Scientist: The starting design is an antibody Fv against a DUF2267 domain-containing protein from Actinomycetes.

Target: MDDREFFQTVADRTQLSRQEAADVTRATLETLAARLSAGEARDLAQELPGQLRESLRRGPGEMEVFDPEESVRRVHERTGLSEPEADRGVRAVLATLREAVSAEEYGHAMSQLGGEFARMAESVR

Starting design: VH: QVQLQESGPGLVKPSQTLSLTCSFSGFSLSEPGSSVGWIRQPSGKGLEWLAYIFSFGVKLYNPSLKSRLTISKDTSKNQVSLKITSVTAADTAVYFCARLGRTGLDYWGQGTLVTVSS VL: DIQMTQSTSSLSASVGDRVTITCRASQRVYNRLAWYQQKPGKAVKLLIYYASNLQSGVPSRFSGSGSGTDYTLTISSLQQEDFATYFCQQSLGGVETFGQGTKLEIK

Predicted complex (target, then binder):
């Protein structure tokens, strides 16, 4: 799945514009990068096209542990989308990521994120 | 009404593979977001989460045991299976399956005892 | 891993007593904290989810409270059927972890 197809899929799942879908995708991936170990963020990024790969690059420091509501709040703040729109965006990006990367690598990422994040992704068709 | 029931071998020899099956009714793993998990309890000890499997096939494992665990499902049969390889006496426990619902592990089976003994 | 500690392994009480059971997380769990009841020979029962919400079908004498790292389960007027082992569980981290349990016994 290339970045154009990724953004279109997110747009379709959220009823956001193509540009809003790109913005929410970048913000969600940046937020996930903070929630993942550096090794896992790097491994996940290697299966994504260049624009999306850059959003998973994280700086130094330890992985953070925060709930899905904090993820939505960060995406809301970074994109300017409403909290309901950011929530739909986060869910859609997690579901689209399931289709864009290998099942093995997606499973590794979801194992670090935990069951509540897994359910968010699984709530989207 | 939601019901889950575990079945297992009762007795397993060390170094062998332990296989467990959870049969359930009152819900389906074809429903988005539905999940079944495995939890165990050694005699006189606390609960230890082992794994979850979700409707779209996402699997989460306890990392302390991940190299020995395999969870799988058969959605058409309403069954979830767990395998634990290379068992030792430390794997002797009551094994539970449970549904992971929106509120948590909201329905549990009665548990099945597995003893690892030569 | 987020470790859950129930500092009291057993507690004696009488019918009618107000009982509190405590649970401490090794780091913040953002109210992703559940309480379970276990009796021998019976299925484990979910009591409280998200720290303070009563699961459907659970008597109103049960309540949960807390935030950050410190959480409590309270039974406002203990009944005969409440003698059991109680576990807390966090669901925030990638690993689901339980406290070691608090056994509530008849005094």
């Amino acid at each position: 799945m290339d970045d154009r197809e990724f953004f279109q899929t997110v747009a379709d799942r959220t009823q956001l514009s193509r540009q809003e879908a790109a913005d929410v995708t970048r913000a969600t991936l940046e937020t996930l990068a903070a929630r993942l170990s550096a090794g896992e963020a790097r491994d996940l990024a290697q299966e994504l096209p260049g624009q999306l790969r850059e959003s998973l690059r994280r700086g130094p420091g330890e992985m953070e542990v925060f709930d899905p509501e904090e993820s939505v709040r960060r995406v809301h703040e970074r994109t300017g989308l409403s909290e309901p729109e950011a929530d739909r965006g986060v869910r859609a990006v997690l579901a689209t990521l399931r289709e864009a990367v290998s099942a093995e690598e997606y499973g590794h990422a979801m194992s670090q994120l935990g069951g509540e994040f897994a359910r968010m992704a699984e709530s989207v068709r | 009404q939601v019901q889950l029931q575990e079945s297992g071998p009762g007795l397993v020899k060390p170094s062998q593979t332990l296989s467990l099956t959870c049969s359930f009714s009152g819900f389906s793993l074809s429903e988005p977001g539905s999940s079944v998990g495995w939890i165990r309890q050694p005699s006189g000890k606390g609960l230890e989460w082992l794994a979850y499997i979700f409707s779209f096939g996402v699997k989460l494992y306890n990392p302390s045991l991940k190299s020995r665990l395999t969870i799988s499902k058969d959605t058409s049969k309403n069954q979830v299976s767990l395998k634990i390889t290379s068992v030792t006496a430390a794997d002797t426990a009551v094994y539970f399956c449970a549904r992971l619902g929106r509120t948590g592990l909201d329905y549990w089976g009665q548990g099945t005892l597995v003893t690892v003994s030569s | 891993d987020i470790q859950m500690t129930q500092s009291t392994s057993s507690l004696s009480a009488s019918v009618g007593d107000r009982v509190t059971i405590t649970c401490r997380a090794s780091q913040r769990v953002y109210n992703r904290l559940a309480w379970y009841q276990q009796k021998p020979g019976k299925a484990v029962k979910l009591l409280i989810y998200y720290a303070s919400n009563l699961q459907s079908g659970v008597p109103s004498r049960f309540s949960g409270s807390g935030s950050g790292t410190d959480y409590t389960l309270t039974i406002s007027s203990l009944q005969q059927e409440d003698f059991a082992t109680y576990f807390c569980q966090q669901s925030l981290g990638g690993v689901e972890t339980f406290g070691q349990g608090t056994k509530l016994e008849i005094k």

How does it sit?

Colleague: Every structure and binding effect here is computed, not measured. H: and L: mark the heavy and light chains, target residues have no prefix, and numbering is sequential along each chain.

In CDR-H2, H:F54, H:F56, H:V58 and H:L60 lie against target helices between R98 and E122, while H:G33, H:S55 and the H:F56 backbone hydrogen-bond to E122. L:Y30 and L:L92 cover the V65 to D67 loop, and L:R32 forms salt bridges with D67, E69 and E116. Each candidate is compared with the template, the best design so far.

Scientist: In which direction do G to N at position H:33 and Y to A at position L:50 push predicted binding?

Colleague: Sharply downward. H:G33 shares a backbone hydrogen bond with E122, and L:Y50 bonds to E116. Alanine cannot make that side-chain bond, and asparagine may crowd the glycine's space, but the candidate has no reliable pose, and neither replacement can be singled out.

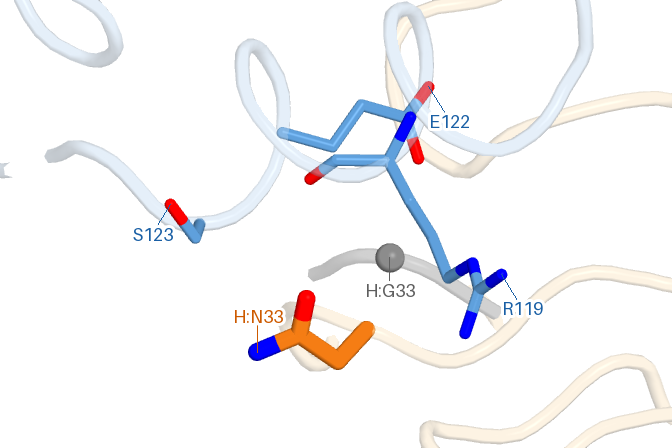
G to N at position H:33 near R119, E122 and S123, with the old side chain gray, the new one orange and target residues blue. The close-ups each come from a single predicted structure, whose polar contacts are dashed; the text follows the consensus of the predictions, so the two can differ.

Scientist: Does modelled binding rise after S to N at position H:55?

Colleague: No, it stays flat. Serine hydrogen-bonds to E122, while asparagine rests against it and bonds through its own backbone, apparently an even trade. Serine stays.

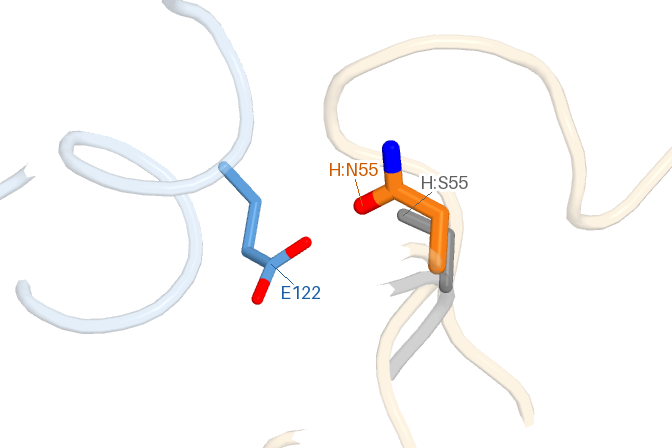
S to N at position H:55, beside E122.

Scientist: Tighter or looser predicted binding after K to R at position H:59?

Colleague: Neither, really. Lysine grazes G107 and S111, and arginine only S111. Keeping the same charge at the rim probably changes little, and lysine remains.

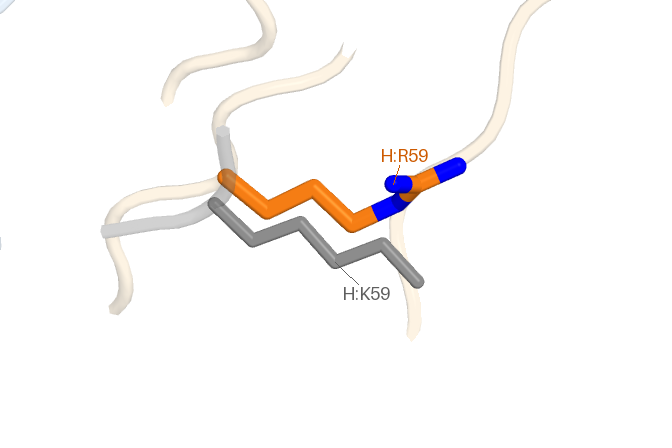
K to R at position H:59, with no target residue near enough to draw.

Scientist: Which way does G to E at position L:93 move computed binding?

Colleague: Nowhere; it stays put. Glycine brushes R35 and G114. Glutamate also reaches M63, V65 and Q112, but all these contacts are faint. The template is unchanged.

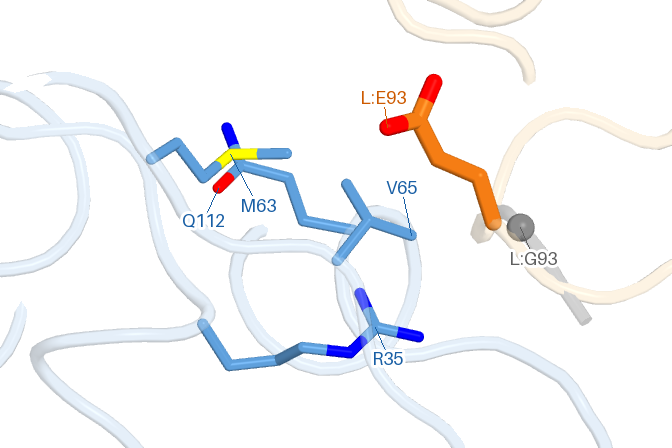
G to E at position L:93, with R35, M63, V65 and Q112.

Scientist: Is binding expected to rise after F to K at position H:56?

Colleague: Yes, it rises, and this becomes the template. Phenylalanine leans on R98 and E122. Lysine keeps the packing and backbone bond with E122 and adds a hydrogen bond to the V124 backbone, which may outweigh its closeness to the positive R98 and R125. The H:G33 backbone also changes how it bonds to E122.

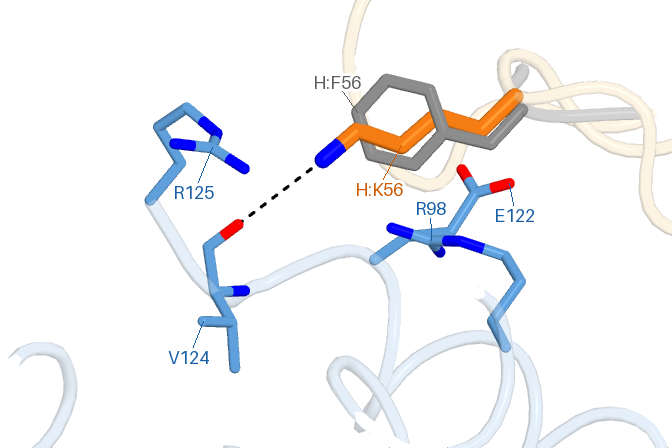
F to K at position H:56, among R98, E122, V124 and R125.

Scientist: Tighter or looser in the prediction after G to H at position H:57 and Y to G at position H:61?

Colleague: Far looser, so both are dropped. H:G57 skims E122, and the H:Y61 backbone bonds to S111. Histidine might strain a turn, and losing tyrosine might loosen the backbone, but without a dependable pose the cause stays open.

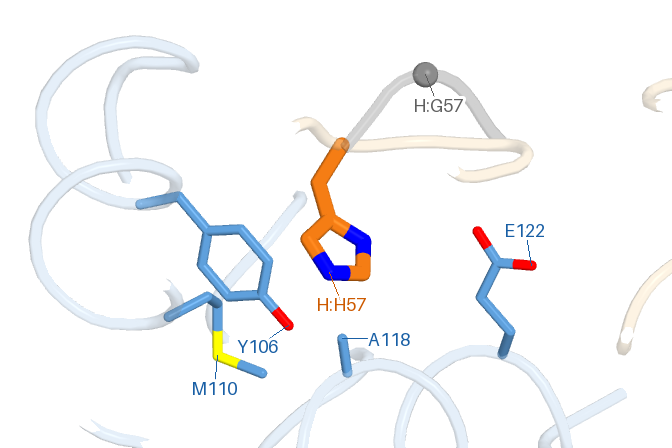
G to H at position H:57, overlaid on the template's pose, with Y106, M110, A118 and E122.

Scientist: Where do G to D at position H:101 and G to A at position L:93 push modelled binding?

Colleague: Upward, and both enter the template. H:101 only grazes R119 before and after, while L:93 goes from brushing V65 and Q112 to brushing V65 alone. These contacts don't explain the gain or reveal which replacement supplies it.

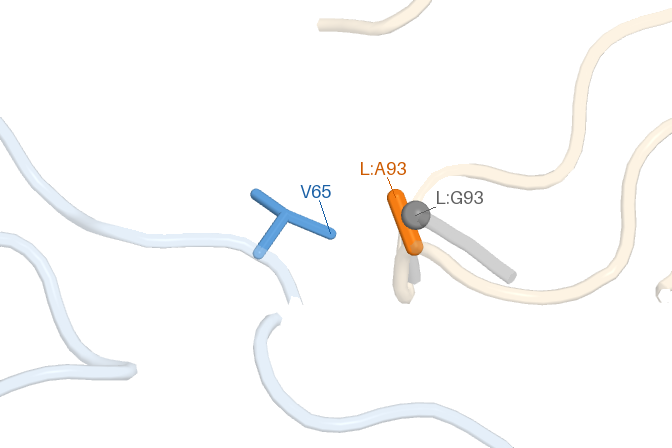
G to A at position L:93, beside V65.

Scientist: Does predicted binding rise after K to F at position H:56 and L to Y at position L:92?

Colleague: No, it falls steeply, and the template stands. Phenylalanine lies against E122 and R125 but lacks lysine's bonds to the E122 and V124 backbones. Tyrosine meets V65 and F66, losing leucine's D67 contact and backbone bond to R35. L:Y30 also leaves F66 and D67, and H:F54 leaves G115. The larger ring at L:92 may displace its neighbours, though the paired replacements blur the cause.

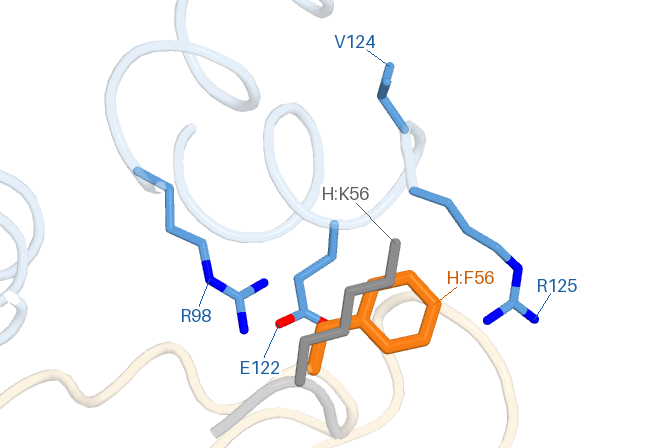
K to F at position H:56, with R98, E122, V124 and R125.

Scientist: Tighter or looser computed binding after L to V at position L:92?

Colleague: Tighter, giving a new template. Valine keeps the backbone bond to R35 and the packing against V65 and D67, and adds F66, although L:R32 loses its salt bridge with E69. A compact hydrophobic side chain seems to fit this loop better.

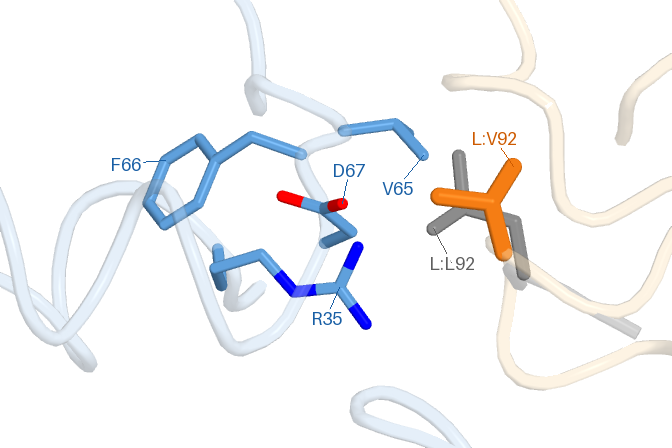
L to V at position L:92, with R35, V65, F66 and D67.

Scientist: In which direction does K to F at position H:56, on its own, push predicted binding?

Colleague: Nowhere much, so lysine stays. Phenylalanine trades the V124 bond for packing against R98, and L:R32 regains E69. Lysine's earlier advantage therefore seems to depend on the surrounding design. This also points to tyrosine at L:92 as the likelier cause of that pair's steep fall.

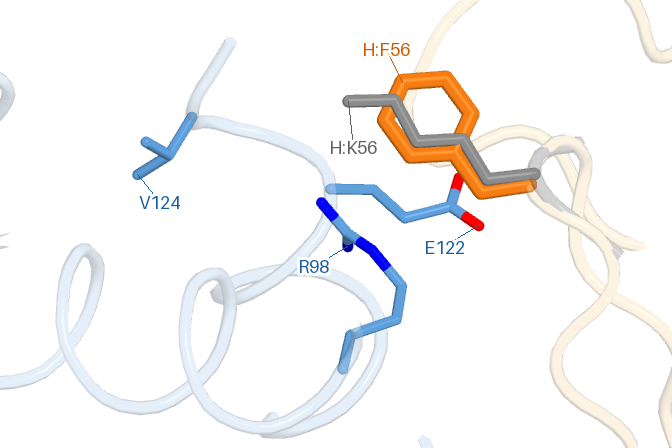
K to F at position H:56, near R98, E122 and V124.

Scientist: Does modelled binding rise after S to Y at position H:55 and L to Y at position H:60?

Colleague: No, it falls a long way, and neither is kept. H:S55 bonds to E122 through both side chain and backbone, and H:L60 nestles against M110, S111 and G114. Either ring could be too bulky so near the helices, but no trustworthy pose emerges to check that.

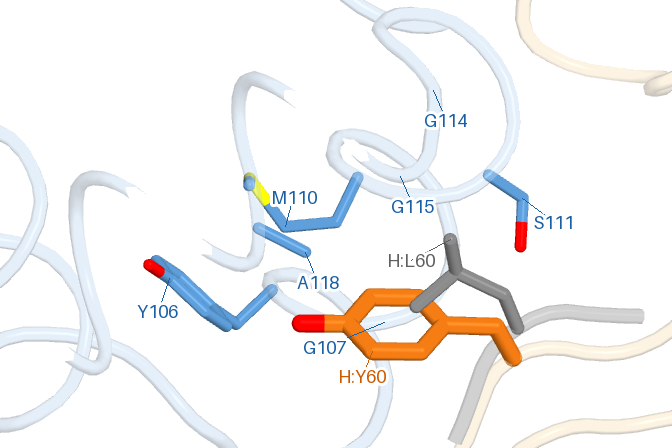
L to Y at position H:60, with target residues including M110, S111 and G114.

Scientist: Is binding predicted to be tighter or looser after S to R at position H:55?

Colleague: Much looser, so serine remains. Arginine replaces serine's hydrogen bonds with a salt bridge to E122 and a bond to its backbone. Meanwhile H:G33 loses its E122 bond and L:V92 loses F66. Since asparagine is tolerated, arginine's length probably disturbs the arrangement more than its charge helps.

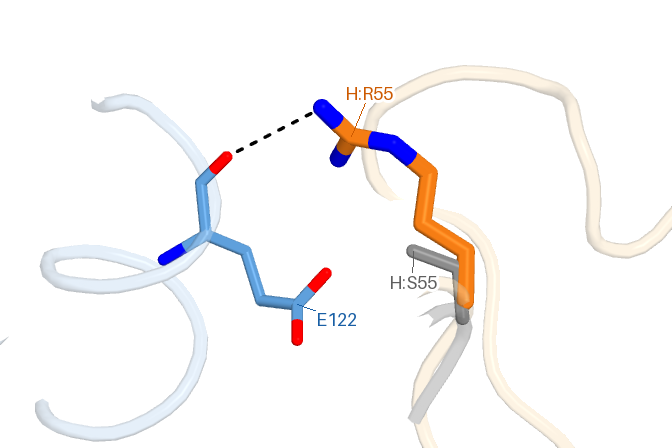
S to R at position H:55, beside E122.

Scientist: Which way does D to G at position H:101 move computed binding?

Colleague: It stays put, and the template keeps aspartate. Aspartate only brushes R119, whereas glycine bonds to it through its own backbone. The negative charge looks dispensable, suggesting that alanine at L:93 supplies the earlier joint gain, though the template differs now.

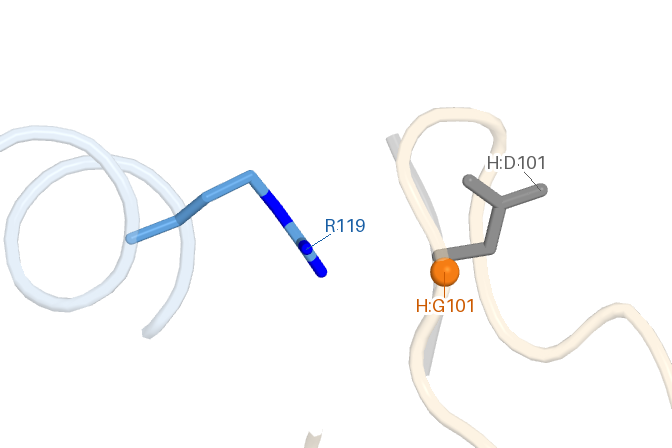
D to G at position H:101, beside R119.

Scientist: Does predicted binding rise after V to P at position L:95?

Colleague: Yes, it rises, and proline joins the template. Both residues merely graze S111, so the effect looks indirect. H:Y52 now meets G115, L:Q27 meets V65, and L:Y30 bonds to the V65 backbone, while H:S55 loses its backbone bond to E122 and L:V92 loses F66. Proline restricts the backbone and may hold CDR-L3 in a shape that seats both chains better.

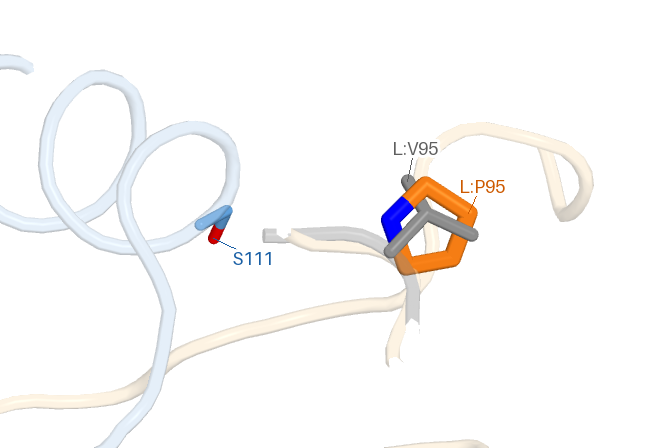
V to P at position L:95, beside S111.

Scientist: Which design comes out best overall?

Colleague: This template, predicted to bind far better than the start. It carries H:K56, H:D101, L:V92, L:A93 and L:P95, and its interface is modelled with confidence.

Its sequence: VH: QVQLQESGPGLVKPSQTLSLTCSFSGFSLSEPGSSVGWIRQPSGKGLEWLAYIFSKGVKLYNPSLKSRLTISKDTSKNQVSLKITSVTAADTAVYFCARLDRTGLDYWGQGTLVTVSS VL: DIQMTQSTSSLSASVGDRVTITCRASQRVYNRLAWYQQKPGKAVKLLIYYASNLQSGVPSRFSGSGSGTDYTLTISSLQQEDFATYFCQQSVAGPETFGQGTKLEIK

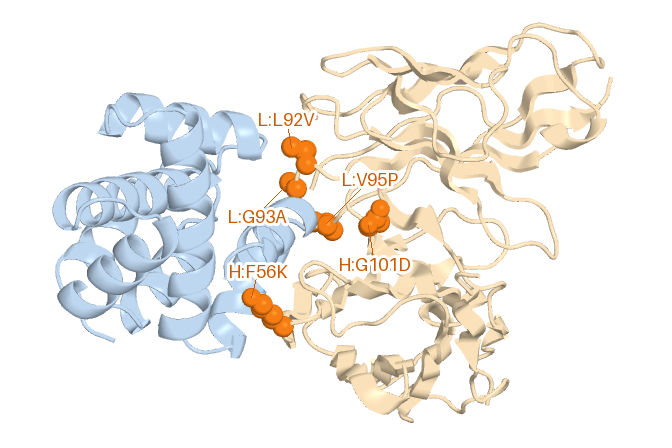
The whole final complex, with the target pale blue, the binder pale orange and side chains that differ from the start as orange spheres.

Scientist: What does this target want from a binder?

Colleague: On the helices, the predictions favor a design with aromatic H:Y52 and H:F54 and aliphatic H:V58 and H:L60 covering the surface around M110, G115 and A118. E122 takes backbone hydrogen bonds from H:G33 and H:56, where lysine matches or beats phenylalanine. H:55 does best small and polar.

At the V65 to D67 loop, they favor compact valine at L:92 and probably alanine at L:93, supported by proline at L:95. Aromatic L:Y30 covers that loop and positive L:R32 pairs with D67, E69 and E116, though neither is varied here.

They argue against arginine at H:55 and probably tyrosine at L:92. The paired replacements at H:33 and L:50, H:57 and H:61, and H:55 and H:60 are also best avoided, though each pair's blame cannot be divided. Overall, fitting without disturbing neighbouring contacts appears to matter more than adding bulk or a salt bridge.